The target is a DUF952 domain-containing protein from Anaerolineae.

Target sequence: MNIYHIVTAGTWREALEYGTYNADTLKNEGFIHCCTLTQIAGVKEMWFKGISDLLQLEIDPQLLSSDLKYEDSHQTGELFPHIYGPLNLDAVIKVTVCE

Starting minibinder: QPLREAEFEVPFRNDLDEDGEPLTVVTVRVTRDDETGRTRFEFELRRRGEPPSTLTVDLTAGGPTRRQDDPDAPFSQEGLAGYTLDAQVLLRRQ

A model of the two together, with the target as the first chain:
Amino acid sequence: MNIYHIVTAGTWREALEYGTYNADTLKNEGFIHCCTLTQIAGVKEMWFKGISDLLQLEIDPQLLSSDLKYEDSHQTGELFPHIYGPLNLDAVIKVTVCE
Amino acid sequence: QPLREAEFEVPFRNDLDEDGEPLTVVTVRVTRDDETGRTRFEFELRRRGEPPSTLTVDLTAGGPTRRQDDPDAPFSQEGLAGYTLDAQVLLRRQ
């Protein structure tokens, strides 16, 4: 089951130039926040309304070089996919503008 | 209930003191007014020994508005997006 990540177009462009995507949360929390397809609808409802310049990355977990864990890090009662390490760019199989 | 609220903390696991306690915590608070459809996120970044920084995001029919008290505060956009997912789950459980 593919997973999804939201990033600004500028940050994504920097990742393409650098060769890997290293979200700031790797430094602070140790993982990259992702969501499932059904979970992303909630983010769009609350976060993306009227916001431009955001991209949705579709990620194939079988192509990840870093560990993937489904966990509830904030005691919400729901599990979210977290990537524990840099995101290798060849695991990103589709990029869509969030609108 | 016309007003729903939820709150949680995000301790930074890679910024620890000598006892293994986090030095930096982000507090996430969300308020939803179901009658008007307005949602407010309040994010507070707090590092021990420093004044806190705040970011408020109001979601309304006219689009989101953002207000940050310290424009240089290091709020991660990717972190905020992830915290919004957690906040949504907490709101739905009320």
């Amino acid at each position: 089951m593919n997973i999804y990540h939201i990033v600004t177009a500028g940050t994504w462009r920097e990742a393409l130039e650098y060769g890997t995507y290293n979200a700031d949360t790797l430094k602070n929390e140790g993982f990259i926040h992702c969501c499932t397809l059904t979970q992303i609808a909630g983010v769009k409802e609350m976060w993306f309304k009227g916001i431009s310049d955001l991209l949705q990355l579709e990620i194939d977990p079988q192509l990840l070089s870093s560990d993937l864990k489904y966990e509830d890090s904030h005691q919400t009662g729901e599990l979210f996919p977290h990537i524990y390490g840099p995101l290798n760019l060849d695991a990103v199989i589709k990029v869509t503008v969030c609108e | 209930q016309p007003l729903r609220e939820a709150e949680f903390e995000v301790p930074f696991r890679n910024d620890l003191d000598e006892d293994g306690e986090p030095l930096t915590v982000v507090t996430v608070r969300v308020t939803r007014d179901d009658e008007t459809g307005r949602t407010r996120f309040e994010f507070e970044l707090r590092r021990r020994g420093e004044p806190p920084s705040t970011l408020t995001v109001d979601l309304t029919a006219g689009g989101p508005t953002r207000r940050q008290d310290d424009p240089d505060a290091p709020f991660s956009q990717e972190g905020l997006a992830g915290y919004t997912l957690d906040a949504q789950v907490l709101l739905r459980r009320q």

All structures and changes in binding described here are computed predictions, and none has been measured.

## Trial 1

In the binder's first strand, F8 touches target H74 and V10 touches E29 and H74. Helical Q88 meets target G42 and M46 and hydrogen-bonds to V43's backbone. Does F8T+V10R+Q88H sacrifice predicted binding strength?

Yes, a great deal. The model cannot place the variant reliably. Losing nonpolar cover over target H74 may contribute.

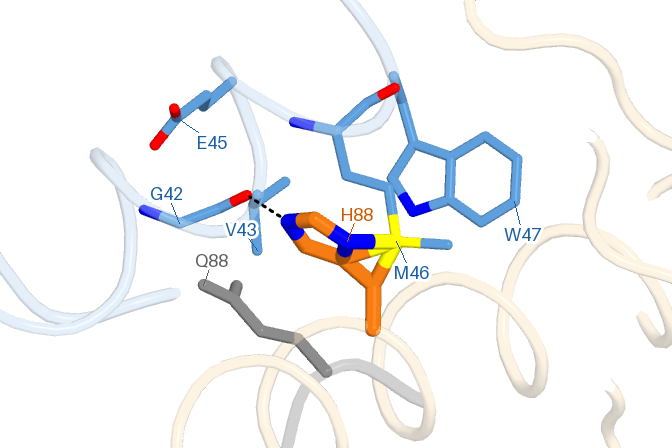
Q88H near target V43 and M46, with the old side chain gray, the new one orange and target residues blue. These views use one predicted model apiece and draw its polar contacts as dashes; the description keeps to bonds found in a majority of the models.

## Trial 2

Binder L59, on a strand, rests against target M46, and helical L90 against T76. Does L59V+L90R make a better binder in the model?

No, a far worse one, with no dependable binding position. Either shortening one leucine or charging the other could be responsible.

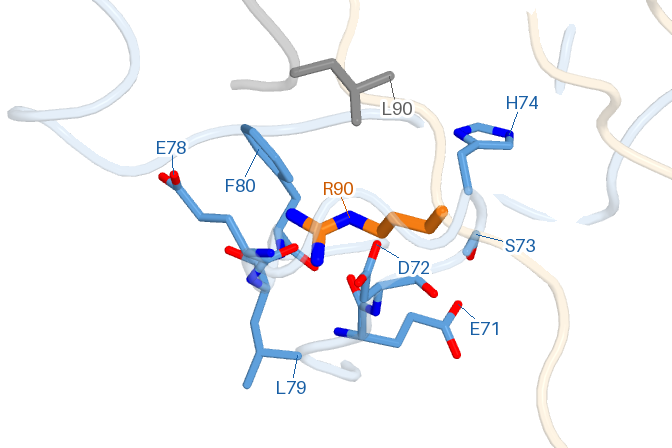
L90R overlaid on the earlier pose, near target H74, E78 and F80.

## Trial 3

Binder P64, on a strand, touches target I51. Would P64S be preferred over the running best for engaging the target?

Yes, it is predicted to bind better and becomes the running best. Serine contacts target G50 and hydrogen-bonds to its backbone. Unlike proline, it can donate hydrogen bonds, which probably suits this loop.

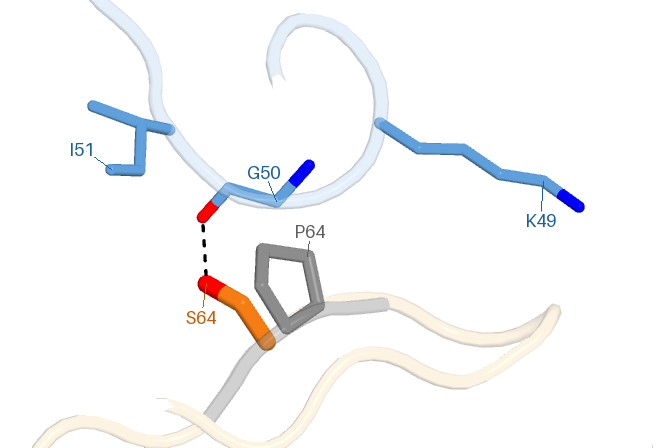
P64S beside target K49, G50 and I51.

## Trial 4

Binder strand residue F43 now has no steady contact. In the helix, Q77 touches target T8, while E78 touches H5 and V7 and bonds to T8's backbone. How does predicted binding shift, if at all, with F43I+Q77E+E78Y?

It shifts sharply downward. No convincing complex emerges, so contacts cannot identify the cause.

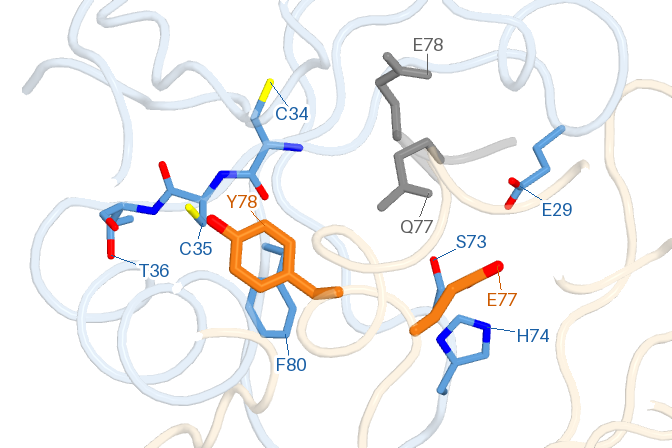
Q77E and E78Y overlaid on the earlier pose, near target E29, C34 and H74.

## Trial 5

Binder L59 meets target M46, binder E78 holds H5, V7 and T8, and helical D86 bonds to H74 and touches T76. Should I expect L59N+E78D+D86Q to leave binding intact, or change it?

Expect a change for the worse. N59 bonds to target M46's backbone and Q86 touches H74 and F80. The shorter D78 gives up its contacts and sits near target D24, where like charges may repel.

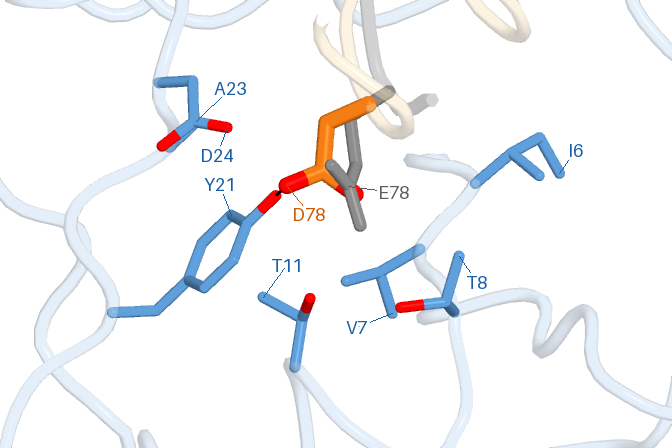
E78D near target V7, T8 and D24.

## Trial 6

Binder Q1, at the chain's start, has no steady contact. In the helix, G79 grazes target T25 and H33, and G82 grazes H33. What does Q1S+G79A+G82H do to binding?

It enhances predicted binding, and all three edits are kept. S1 and A79 make little or no contact, but binder H82 reaches target H5, I6, H33 and C34, hydrogen-bonding to H5 and I6's backbone. Filling that space plausibly helps, as may replacing flexible glycines in a helix.

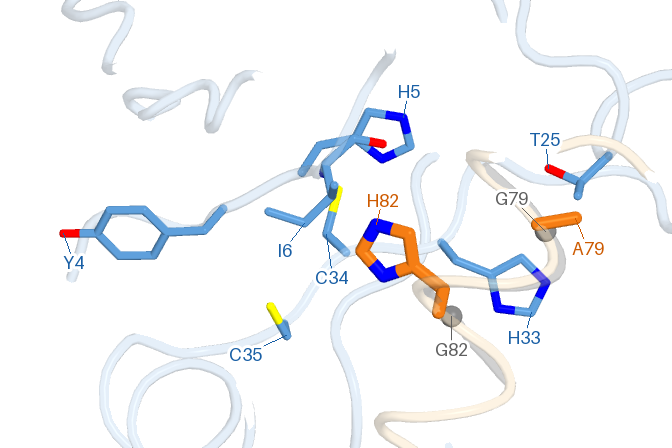
G82H and G79A near target H5, I6, T25, H33 and C34.

## Trial 7

Binder loop residue N14 bonds to target N28 and K27's backbone. Helical L80 touches target W47, and L90 touches T76. Does N14T+L80M+L90S sacrifice predicted binding strength?

Yes, heavily, and the binder's position becomes uncertain. Threonine may not reproduce asparagine's bonds, and serine offers less nonpolar surface than leucine.

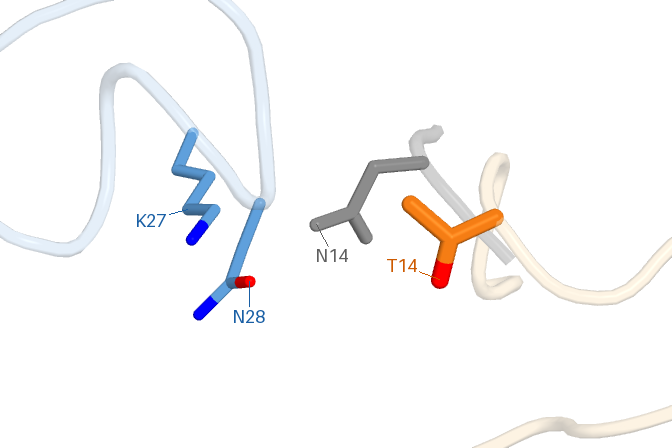
N14T overlaid on the earlier pose, beside target K27 and N28.

## Trial 8

Binder R38, on a strand, has no steady contact, while helical V89 touches target T76, E78 and F80. Does R38A+V89L make a better binder in the model?

Yes, and it becomes the running best. A38 makes no steady contact and L89 keeps the same partners. The binder shifts, bringing its V57 against target F48, Q77 against I51 and E78 against W47. The longer leucine may seat the helix better, though neither edit is tested alone.

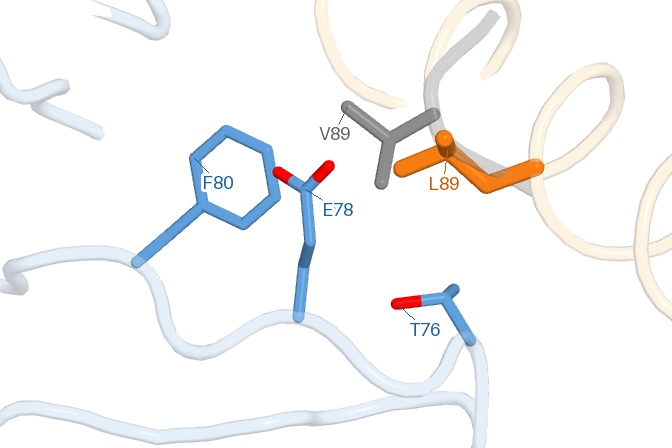
V89L beside target T76, E78 and F80.

## Trial 9

Binder E9, on the first strand, grazes target H74. Helical A81 touches target M46 and W47, and D86 touches H74 and T76. Would E9K+A81G+D86Y be preferred over the running best?

No; predicted binding is about equal, and the running best stays. K9 still only grazes the target. Y86 adds target F80 and a bond to H33, while G81 loses most of alanine's contact, so gains and losses may cancel.

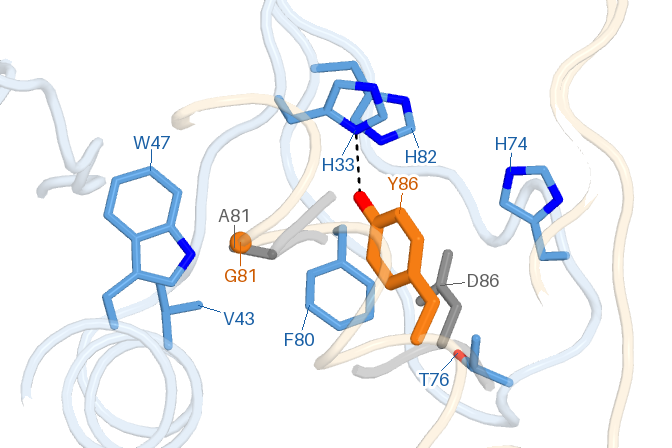
D86Y and A81G near target H33, W47, H74 and F80.

## Trial 10

Binder L59 no longer touches the target steadily. How does predicted binding shift, if at all, with L59V alone?

It shifts downward. Valine makes no steady contact either, but binder Q77, L80 and A81 lose target I51, F48 and M46, respectively. Leucine may support the helix from within the binder.

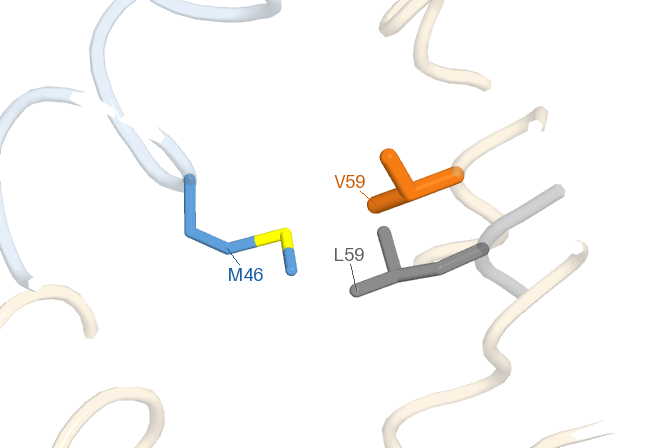
L59V near target M46.

## Trial 11

Binder S64 now grazes target K49. Binder E78 touches target H5 and W47 and bonds to Y21, and helical R93 touches T76. Should I expect S64A+E78D+R93F to leave binding intact, or change it?

Expect it to weaken. A64 and F93 keep the same neighbors, but D78 trades its contacts for a bond to target T8's backbone. As in trial 5, aspartate may be too short, though other edits accompany it both times.

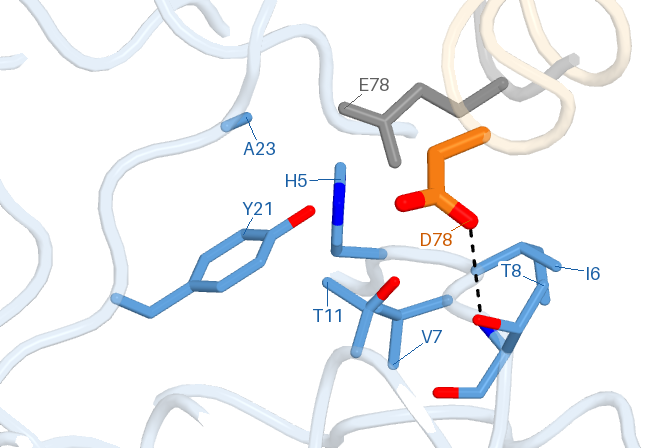
E78D near target H5, T8 and Y21.

## Trial 12

Binder H82 now lies against target H33 and V43. What does H82E do to binding?

It impairs predicted binding. Glutamate bonds to the target's H33 and H82 and touches F80, but loses V43. The new bonds apparently cannot repay losing a ring and placing a charge in the interface.

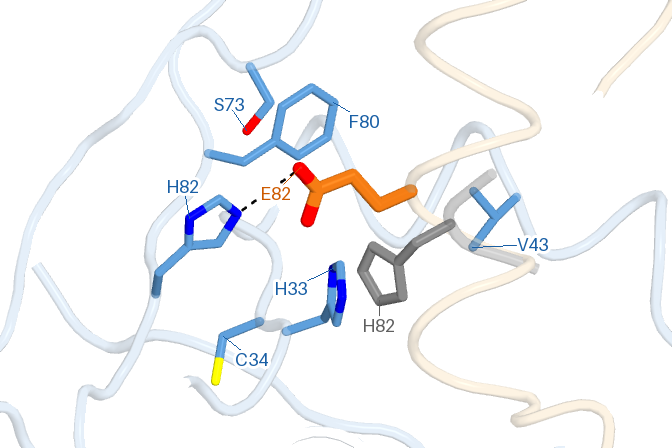
Binder edit H82E near target H33, V43, F80 and H82.

## Trial 13

Binder L90 rests on target T76. Does L90A sacrifice predicted binding strength?

Yes. Alanine still touches T76, but the binder shifts and loses the F48, I51 and W47 contacts gained in trial 8. Leucine's bulk probably helps hold the helix in place.

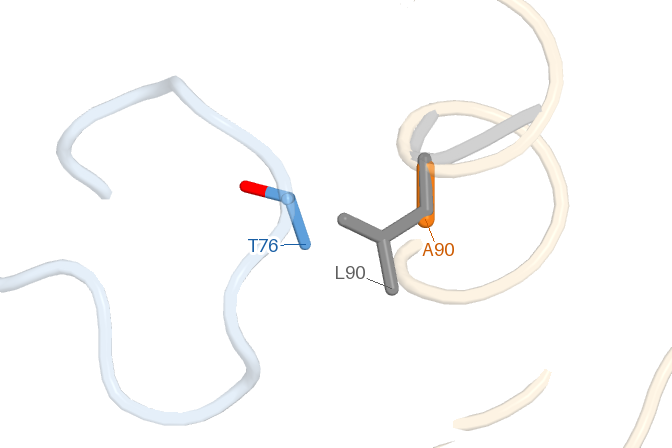
L90A beside target T76, with the old binder overlaid on the new pose.

## Trial 14

Binder loop residue F12 touches target N28. Helical Y83 bonds to target E29, and D86 touches H74 and T76. Does F12W+Y83F+D86N make a better binder in the model?

No, a much worse one. W12 keeps target N28, N86 swaps H74 for F80, and the binder shifts. F83 lacks the hydroxyl that bonded to target E29, a plausible part of the loss.

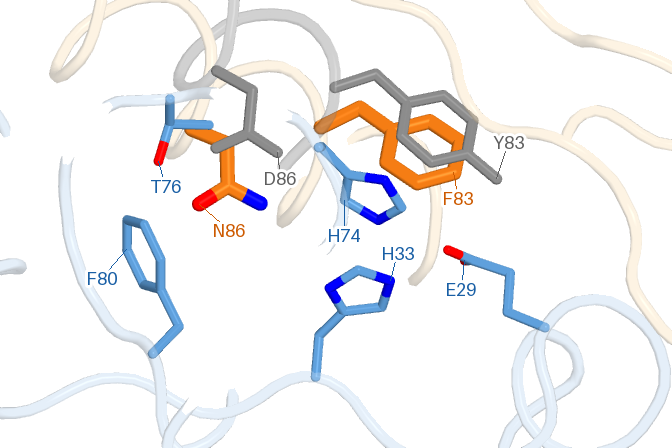
D86N and Y83F near target E29, H33, H74 and F80.

## Trial 15

Binder G62, in a loop, has no steady contact, and binder H82 touches target H33 and V43. Would G62D+H82E be preferred over the running best?

No, the running best is predicted to bind better. D62 only brushes target K49, and E82 keeps H33 but loses V43. H82E alone could account for the decline.

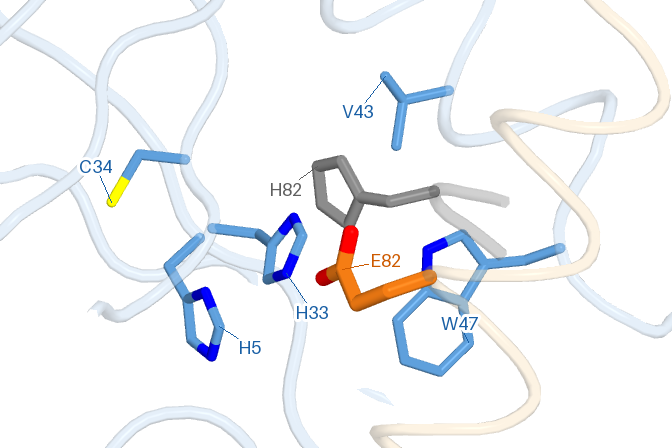
H82E near target H33, V43 and W47.

## Trial 16

Binder T56, on a strand, has no steady contact, while binder H82 meets target H33 and V43. How does predicted binding shift, if at all, with T56V+H82E?

It shifts downward. V56 adds no contact, and E82 bonds to the target's H33 and H82 as in trial 12. Glutamate seems a poorer fit with or without those bonds.

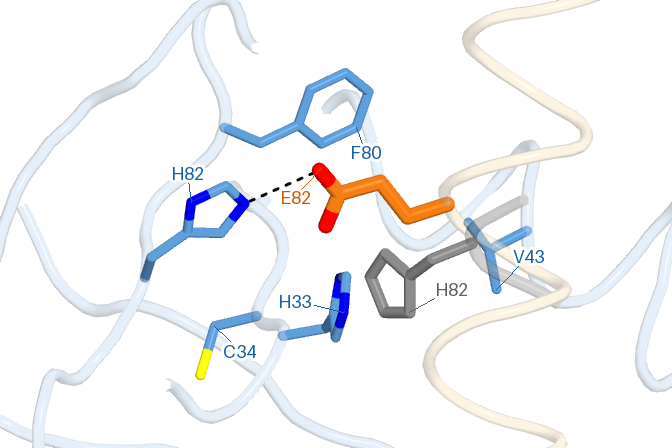
Binder edit H82E near target H33, F80 and H82.

## Trial 17

Binder D86, L90 and R93 all touch target T76, and D86 also meets H74. Should I expect D86R+L90H+R93E to leave binding intact, or change it?

Expect it to weaken greatly. R86 bonds to target H33, H74 and H82, and H90 to T76's backbone, but E93 lands near the like-charged target E78. The binder shifts and loses contacts with target W47, F48 and I51. Repulsion and the missing leucine may outweigh the added bonds.

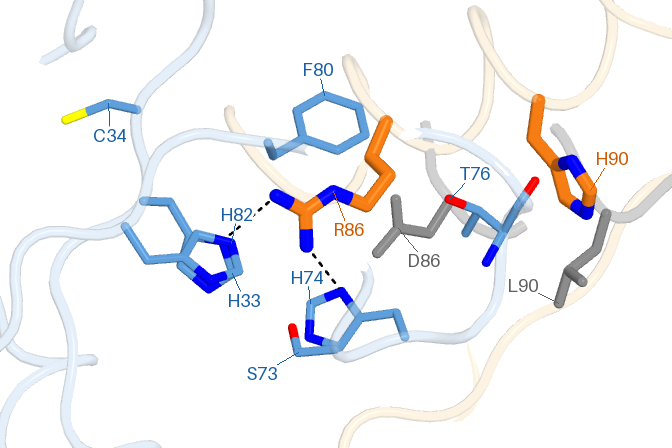
D86R and L90H near target H33, H74, T76 and H82.

## What the target wants

The best design comes from trial 8 and carries Q1S+R38A+P64S+G79A+G82H+V89L. It is predicted to bind far better than the start.

Final sequence: SPLREAEFEVPFRNDLDEDGEPLTVVTVRVTRDDETGATRFEFELRRRGEPPSTLTVDLTAGGSTRRQDDPDAPFSQEALAHYTLDAQLLLRRQ

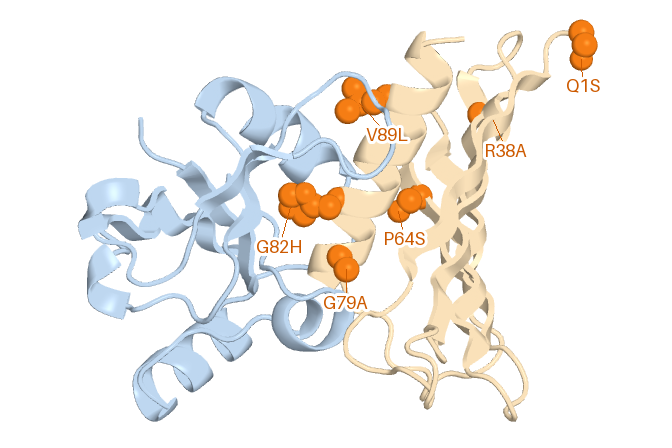
The final complex, with the target pale blue, the binder pale orange and changed side chains as orange spheres.

The binder's helix carries most of the modelled interface. The predictions favor nonpolar side chains there: L80, A81 and L85 against the target's V43, M46, W47 and F48, and leucines at 89 and 90 against its T76 loop. They also favor histidine at 82 beside target H33, a glutamate at 78 reaching Y21, and a tyrosine at 83 bonding to E29, although only the first is tested alone.

Outside the helix, binder F8, V10 and the loop through N14 meet target H74 and K27 to E29. Serine is favored over proline at 64, and leucine over valine at 59 despite its lack of steady contact.

The predictions argue against glutamate at binder position 82, alanine at 90 and, less certainly, acids that land near target D24 or E78. Added hydrogen bonds are no guarantee, since several variants gain them and still fare worse in the model.